# Designing a minibinder against glycine cleavage system H protein

The starting design was a helical minibinder of 91 residues, set against the glycine cleavage system H protein of an Actinomycetota bacterium.

Target sequence: MIKYTETYEYIIVDGNVGTVGISGEASDKLGEIYLVELPEIGKSFAKGQEAAVIESVKSAADVYCPVGGNVIEINSALETKPELVSNSPLEDGWLFKIEIADTSELAELMDREEFKKHLNEES

Starting binder sequence: SEPPMSSDSKMEALKIVRVALRAFLDTLDEALMDAIIDKAVKKLKKKFGVHKKELKRLVRKRLEAYAAFFKDNPLIMKFLRKLLKKVEEIQ

Predicted starting complex, target first:
């Protein structure tokens, strides 16, 4: 299952584990990404809390945690290959994984069709 | 027995560096370089307190990561080297 936020993050859910990244549409707007600041493993975030930062030639963007959870894994490949966020946003370019605290918060997020509509309204 | 540096203090120090680089990237104006650096250094001095060595190491590591990406841009590298030098000089 994949869900999206109003701030262009995605979360891919498998059981109680969510893989968080930014959508391809978000990465396209950032331009060339040169650094990703990842959260510490073991840190807990509330839904909508700033958890990571993506720095690009065009801008720096906060990554908000899609639902509340505790960070259990980070994508360490991004330390040397931050471009994976734009080259492979949904596969190799994931940012971090959380153990989801309250799966009912997922109902507040958008599916792919709602997200596409959201993107059109924001353009 | 020294308390460990908090995650929030690390993030604030890195944010100061990130904002400085962003300010320079937005202008690419050599005439503004020293003003941008001096503002960042002033803010970092306020953060360094009892954790000065750890914060300098953190900032150095971040500036080296930026340098790896910008290695072929002489103007940005001049900015990064000047900022690093000024950070290293913080007492």
């Amino acid at each position: 299952m994949i869900k999206y936020t109003e701030t262009y993050e995605y979360i891919i859910v498998d059981g109680n584990v969510g893989t968080v990244g930014i959508s391809g549409e978000a990465s396209d707007k950032l331009g060339e990404i040169y650094l990703v600041e990842l959260p510490e493993i073991g840190k807990s975030f509330a839904k909508g809390q700033e958890a990571a930062v993506i720095e690009s030639v065009k801008s720096a963007a906060d990554v908000y945690c899609p639902v509340g959870g505790n960070v259990i894994e980070i994508n360490s490949a991004l330390e040397t290959k931050p471009e994976l966020v734009s080259n492979s946003p949904l596969e190799d370019g994931w940012l971090f994984k959380i153990e989801i605290a309250d799966t009912s918060e997922l109902a507040e997020l958008m599916d792919r069709e709602e997200f596409k509509k959201h993107l059109n309204e924001e353009s | 027995s020294e308390p460990p540096m908090s995650s929030d203090s690390k993030m604030e120090a890195l944010k100061i560096v990130r904002v400085a680089l962003r300010a320079f990237l937005d202008t690419l104006d050599e005439a503004l370089m020293d003003a941008i650096i001096d503002k960042a250094v002033k803010k970092l001095k306020k953060k360094f307190g009892v954790h000065k060595k750890e914060l300098k190491r953190l900032v150095r590591k971040r500036l080296e990561a930026y340098a790896a990406f910008f290695k072929d841009n002489p103007l940005i590298m001049k900015f990064l080297r000047k900022l690093l030098k000024k950070v290293e000089e913080i007492q």

The binder laid helices 1 and 3 across a surface of strands and loops. Its Leu21, Tyr66, Phe69 and Phe70 gathered around the target's Tyr34. Binder residues Arg18 and Arg62 formed salt bridges with target Glu37, while Arg22 reached the stretch from Ser56 to Ser59.

All structures here were computed, so every effect on binding is a prediction, not a measurement. Each round tested one binder mutation against the working design, the best sequence up to that point.

## Round 1: R18E

Binder Arg18, in helix 1, paired with the target's Glu37 and rested against Val53 and Glu55. With R18E, predicted binding was far weaker, and the variant could not be placed reliably on the target. Reversing the charge probably turned attraction into repulsion beside two glutamates. The starting sequence remained the working design.

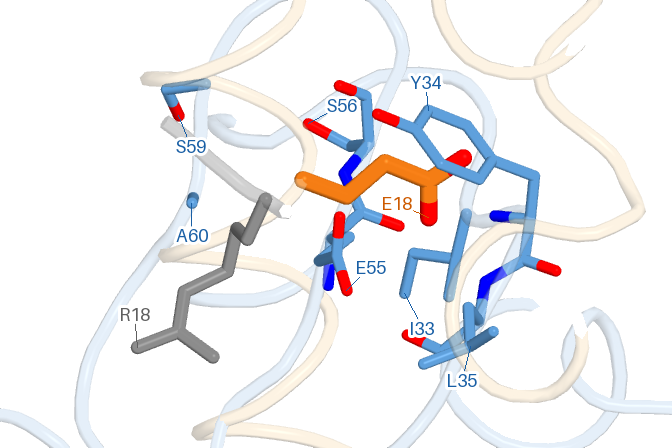
R18E overlaid on the earlier pose near target Tyr34, Leu35 and Glu55, with the old side chain gray, the new one orange and target residues blue. The close-ups each come from a single predicted structure, whose polar contacts are dashed; the description keeps to bonds found in a majority of the models.

## Round 2: K46R

Lys46, in the binder's helix 2, had no lasting contact with the target. K46R scored above the working design and was carried forward. The arginine kept the positive charge and also stayed clear of the target, so the contacts did not explain the gain.

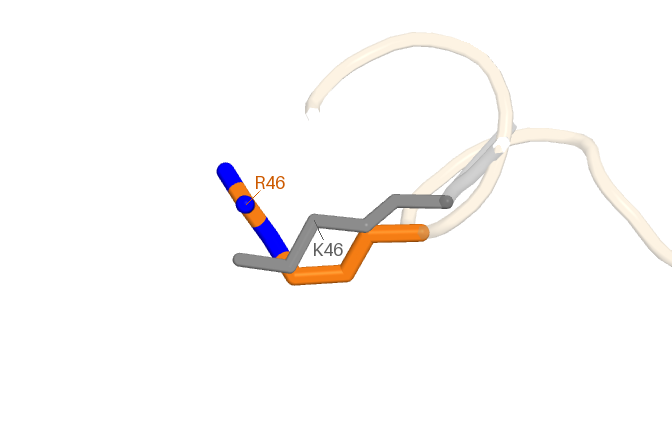
K46R, with no target residue near enough to be drawn.

## Round 3: R22I

From helix 1, binder Arg22 hydrogen-bonded to the backbone of target Ser56 and Val57 and lay against Ser59. R22I was predicted to be strongly deleterious and was discarded. No dependable binding arrangement emerged, plausibly because isoleucine's short hydrocarbon side chain cannot donate hydrogen bonds.

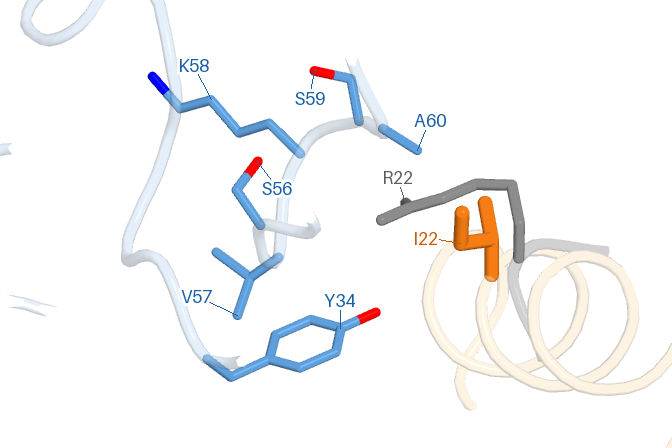
R22I beside target Tyr34, Ser56, Val57 and Ser59.

## Round 4: R18H

R18H replaced the binder arginine that bridged to target Glu37 and touched Val53 and Glu55. The variant scored far below the working design, so Arg18 stayed. Its position on the target was uncertain. Histidine is shorter and mostly uncharged at neutral pH, suggesting that this acidic patch needed a long, positive side chain, and that merely avoiding a negative one was insufficient.

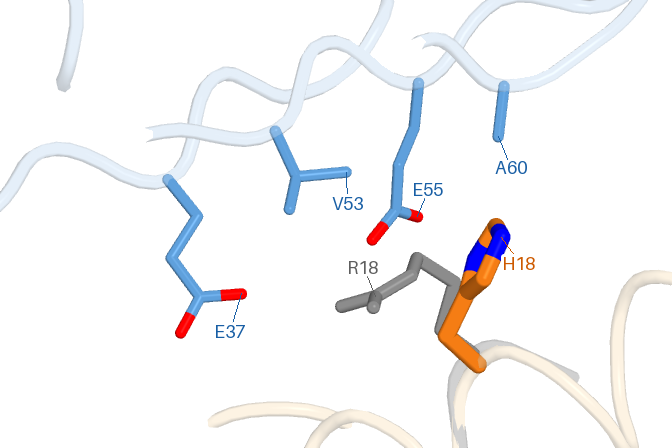
R18H near target Glu37, Val53, Glu55 and Ala60.

## Round 5: L25E

In the working design, Leu25 of helix 1 leaned on the target's Tyr34. L25E was predicted to diminish binding sharply and was dropped. The modeled complex was unreliable, but a likely cause was the cost of pressing a carboxylate, which prefers water, against an aromatic ring.

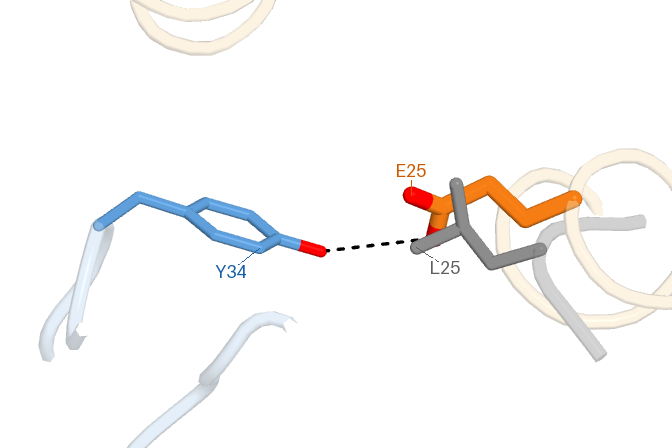
L25E next to target Tyr34.

## Round 6: F69W

Binder Phe69, in helix 3, nestled against target Glu32, Tyr34 and Val57. Predicted binding was weaker with F69W, and phenylalanine was retained. Tryptophan still met Glu32 and Tyr34 but lost Val57, so its larger ring system may have fitted the space less well.

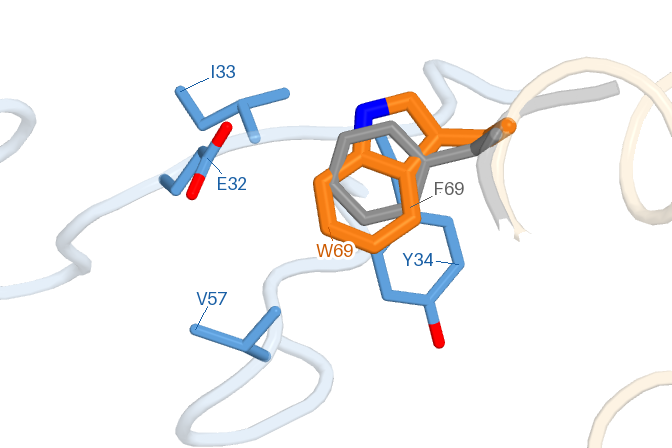
F69W among target Glu32, Ile33, Tyr34 and Val57.

## Round 7: M11R

Met11, in the binder's helix 1, only grazed target Lys43. M11R was predicted to boost binding and joined K46R in the working design. The new arginine sat close to Lys43, a pairing of like charges that did not account for the improvement. Attraction to the generally acidic target might have outweighed that local repulsion.

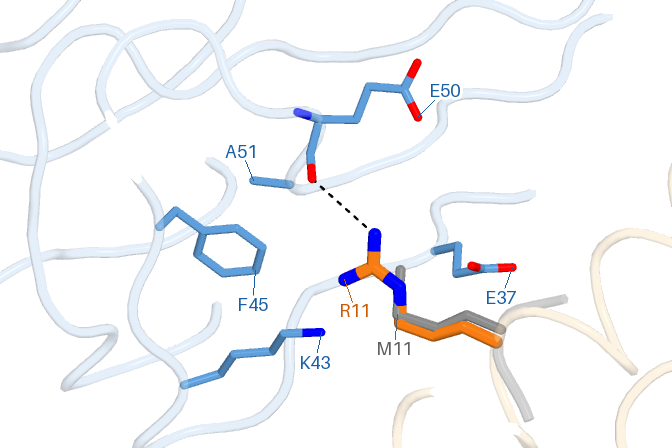
M11R near target Glu37, Lys43, Phe45 and Glu50.

## Round 8: S9Q

Binder Ser9 lay in helix 1 without any persistent target contact. S9Q was predicted to be neutral and was not adopted. Glutamine found no partner either, consistent with a position that could accept either polar side chain.

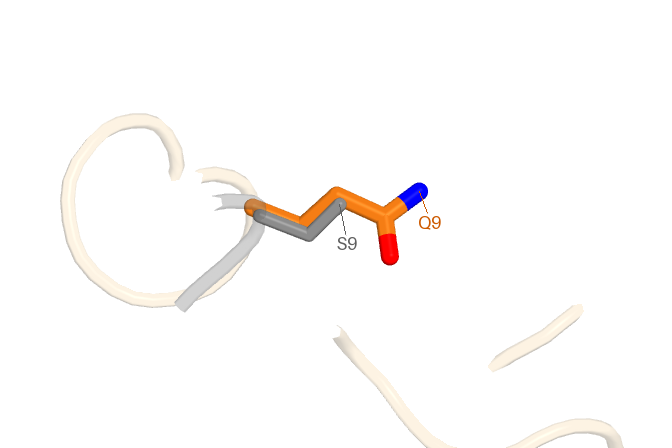
S9Q, with no target residue in drawing range.

## Round 9: K47E

K47E reversed the charge of a lysine in helix 2 that did not engage the target. It scored below the working design, which kept Lys47. The glutamate made no stable contact, but elsewhere the salt bridge between binder Asp8 and target Lys43 disappeared. A small shift in the binder, or less attraction to an acidic target, could have been responsible; the contacts did not settle the cause.

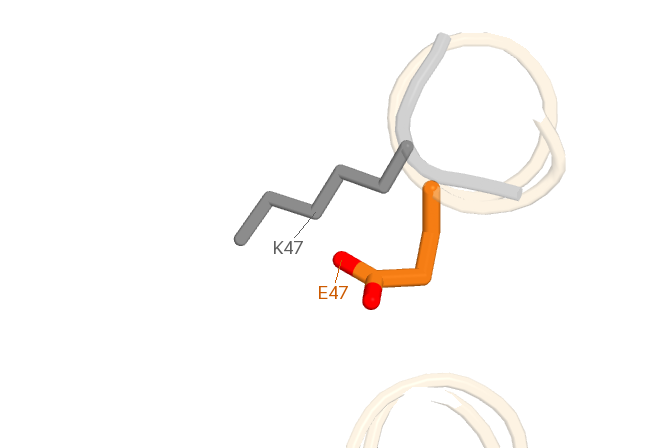
K47E, with no target residue close enough to show.

## Round 10: L84Q

Leu84, in the binder's helix 4, had no regular partner on the target. L84Q left predicted binding about the same, and the working design was unchanged. Gln84 likewise stayed off the interface, which probably explained why added polarity mattered little.

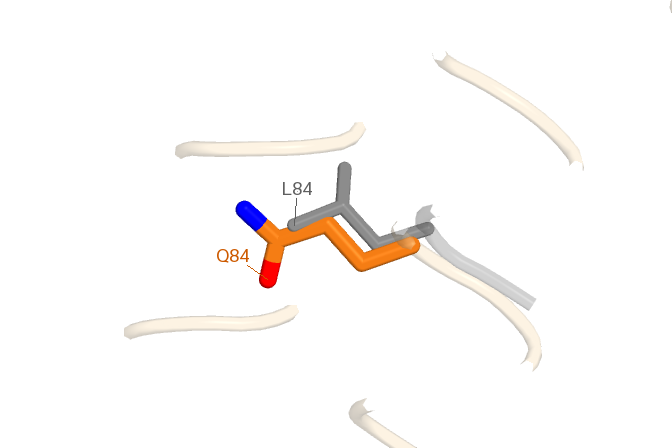
L84Q, with no target residue nearby to draw.

## Round 11: L21M

Binder Leu21, in helix 1, rested on target Tyr34. L21M scored about level with the working design and was not taken up. Methionine only brushed the ring, but it preserved the position's hydrophobic character, which apparently sufficed.

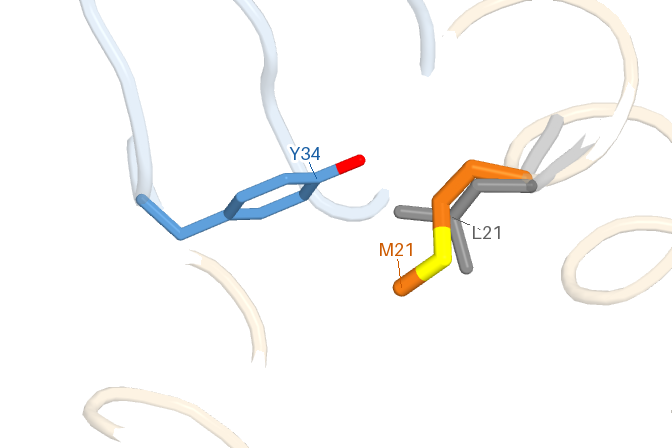
L21M beside target Tyr34.

## Round 12: R22T

R22T substituted threonine for the binder arginine that touched target Ser59 and bonded to the backbone of Ser56 and Val57. Predicted binding became much weaker, and the mutation was set aside. The variant had no convincing placement. Threonine can donate a hydrogen bond, but it lacks arginine's charge and was probably too short to reach the same partners.

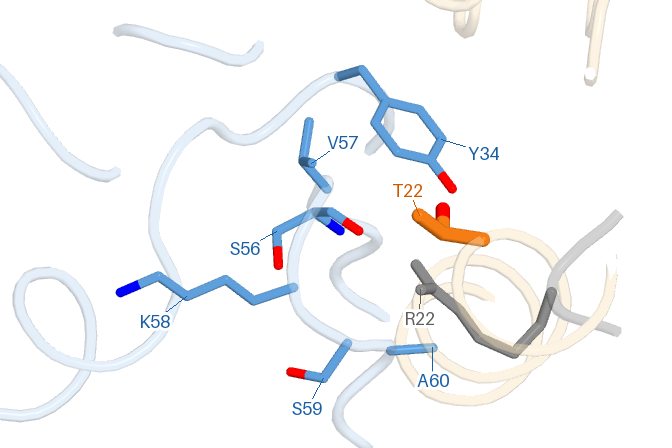
R22T superimposed on the earlier pose, near target Tyr34, Ser56, Val57 and Ser59.

## Round 13: L21E

L21E put a glutamate where the binder's leucine had covered target Tyr34. This was predicted to be highly deleterious, so Leu21 remained. No trustworthy complex was obtained. Since methionine had been tolerated, the likely problem was a negative charge in a hydrophobic contact, echoing L25E.

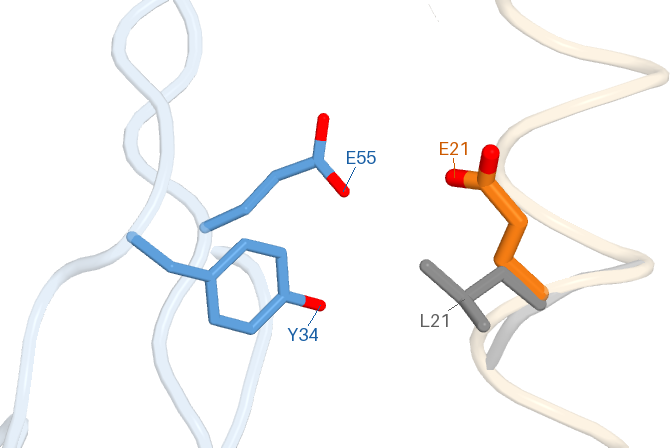
L21E laid onto the earlier pose, near target Tyr34 and Glu55.

## Round 14: L14Q

Leu14, in the binder's helix 1, made only glancing contact with target Glu37. L14Q was predicted to diminish binding and was not kept. Glutamine touched Glu37 just as lightly, while binder Arg62 gained packing against that glutamate. These contacts offered no clear reason for the loss, though leucine may have supported the binder's own fold better.

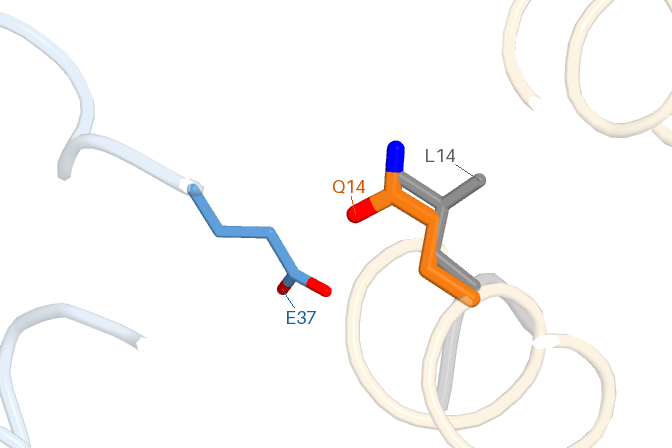
L14Q near target Glu37.

## Round 15: F69L

F69L exchanged the binder ring lying against target Glu32, Tyr34 and Val57 for a smaller aliphatic group. It scored far below the working design and went no further. Where this variant would sit was unclear. Together with the milder setback from tryptophan, the result suggested a site suited to an aromatic ring of phenylalanine's size.

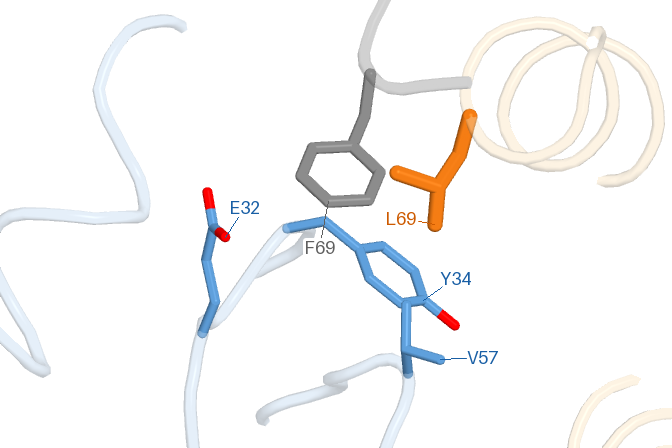
F69L near target Glu32, Tyr34 and Val57.

## Round 16: R22Y

R22Y placed tyrosine at the binder position that had reached target Ser56, Val57 and Ser59. Predicted binding was far weaker, and Arg22 was retained. The variant lacked a credible binding mode, as with isoleucine and threonine. Length and a hydroxyl were apparently not enough: none of these replacements supplied arginine's flexible reach, positive charge and multiple hydrogen-bond donors.

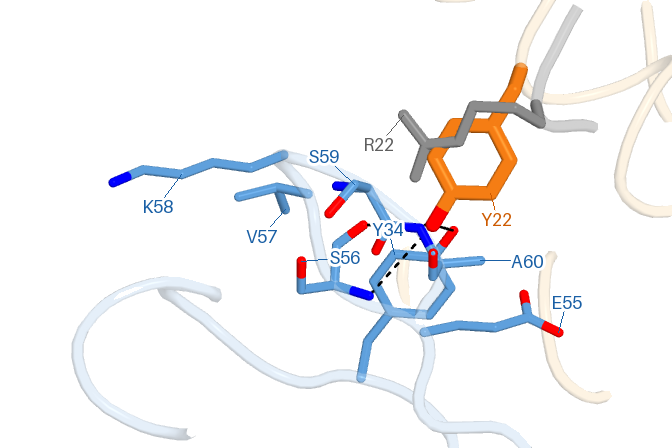
R22Y beside target Tyr34 and the stretch from Glu55 to Ala60.

## Round 17: L21F

L21F introduced phenylalanine in place of the binder leucine resting on target Tyr34. The mutation was predicted to be beneficial and entered the working design. Phe21 also lay against Tyr34, probably offering a broader nonpolar surface than leucine or methionine, without the charge that glutamate had brought.

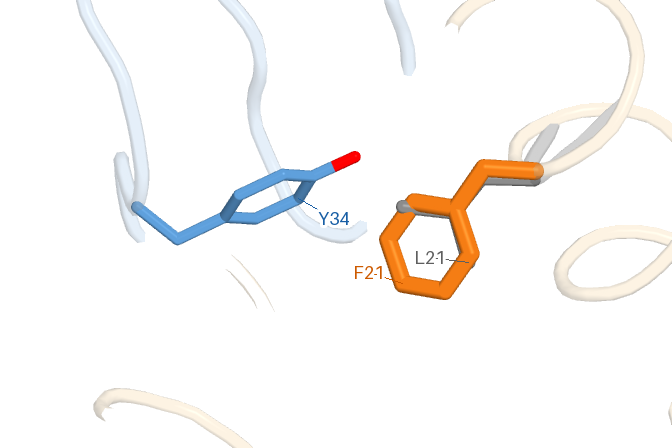
L21F next to target Tyr34.

## The resulting design

The best design combined K46R, M11R and L21F. It scored far above the starting design, and its interface was predicted with confidence.

Final binder sequence: SEPPMSSDSKREALKIVRVAFRAFLDTLDEALMDAIIDKAVKKLKRKFGVHKKELKRLVRKRLEAYAAFFKDNPLIMKFLRKLLKKVEEIQ

In this model, binder Arg11 hydrogen-bonded to the backbone of target Glu50 while remaining near Lys43. Binder Arg22 also bonded to Tyr34, and Arg62 bridged to both Glu37 and Glu55. At the start of helix 1, Ser7 bonded to target Glu40 and Asp8 paired with Lys43.

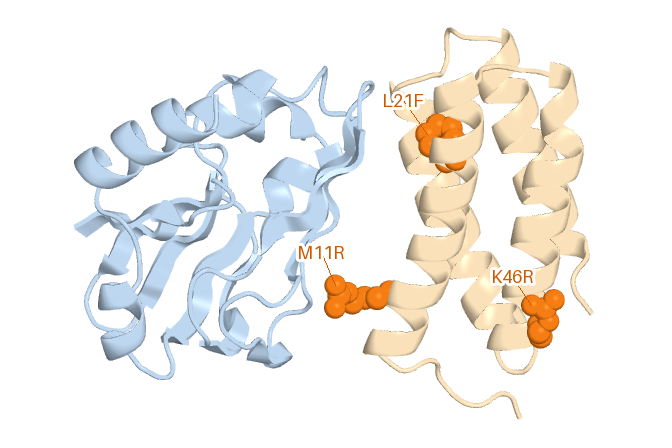
The whole final complex, with the target pale blue, the binder pale orange and side chains differing from the start shown as orange spheres.

## What this target wants from a binder

The predictions favored a hydrophobic, largely aromatic cluster around target Tyr34, supplied by binder positions 21, 25, 66, 69 and 70. Phenylalanine was the best residue tested at both 21 and 69. Glutamate at 21 or 25 was strongly disfavored, and position 69 scored lower with either a larger ring or an aliphatic side chain.

Beside that cluster, the models favored arginine at binder position 18 for target Glu37, and at 22 for the backbone of Ser56 and Val57. Every replacement tried at either position greatly weakened predicted binding. Binder Arg62 and Tyr66 also engaged the acidic patch, although they, like Phe70, were never mutated.

At the margins and away from the interface, the predictions preferred arginine at 11 and 46, leucine over glutamine at 14, and lysine over glutamate at 47, for less certain reasons. Overall, they favored covering Tyr34 with nonpolar side chains, meeting the neighboring carboxylates and backbone with arginines, and keeping new negative charge out of both regions.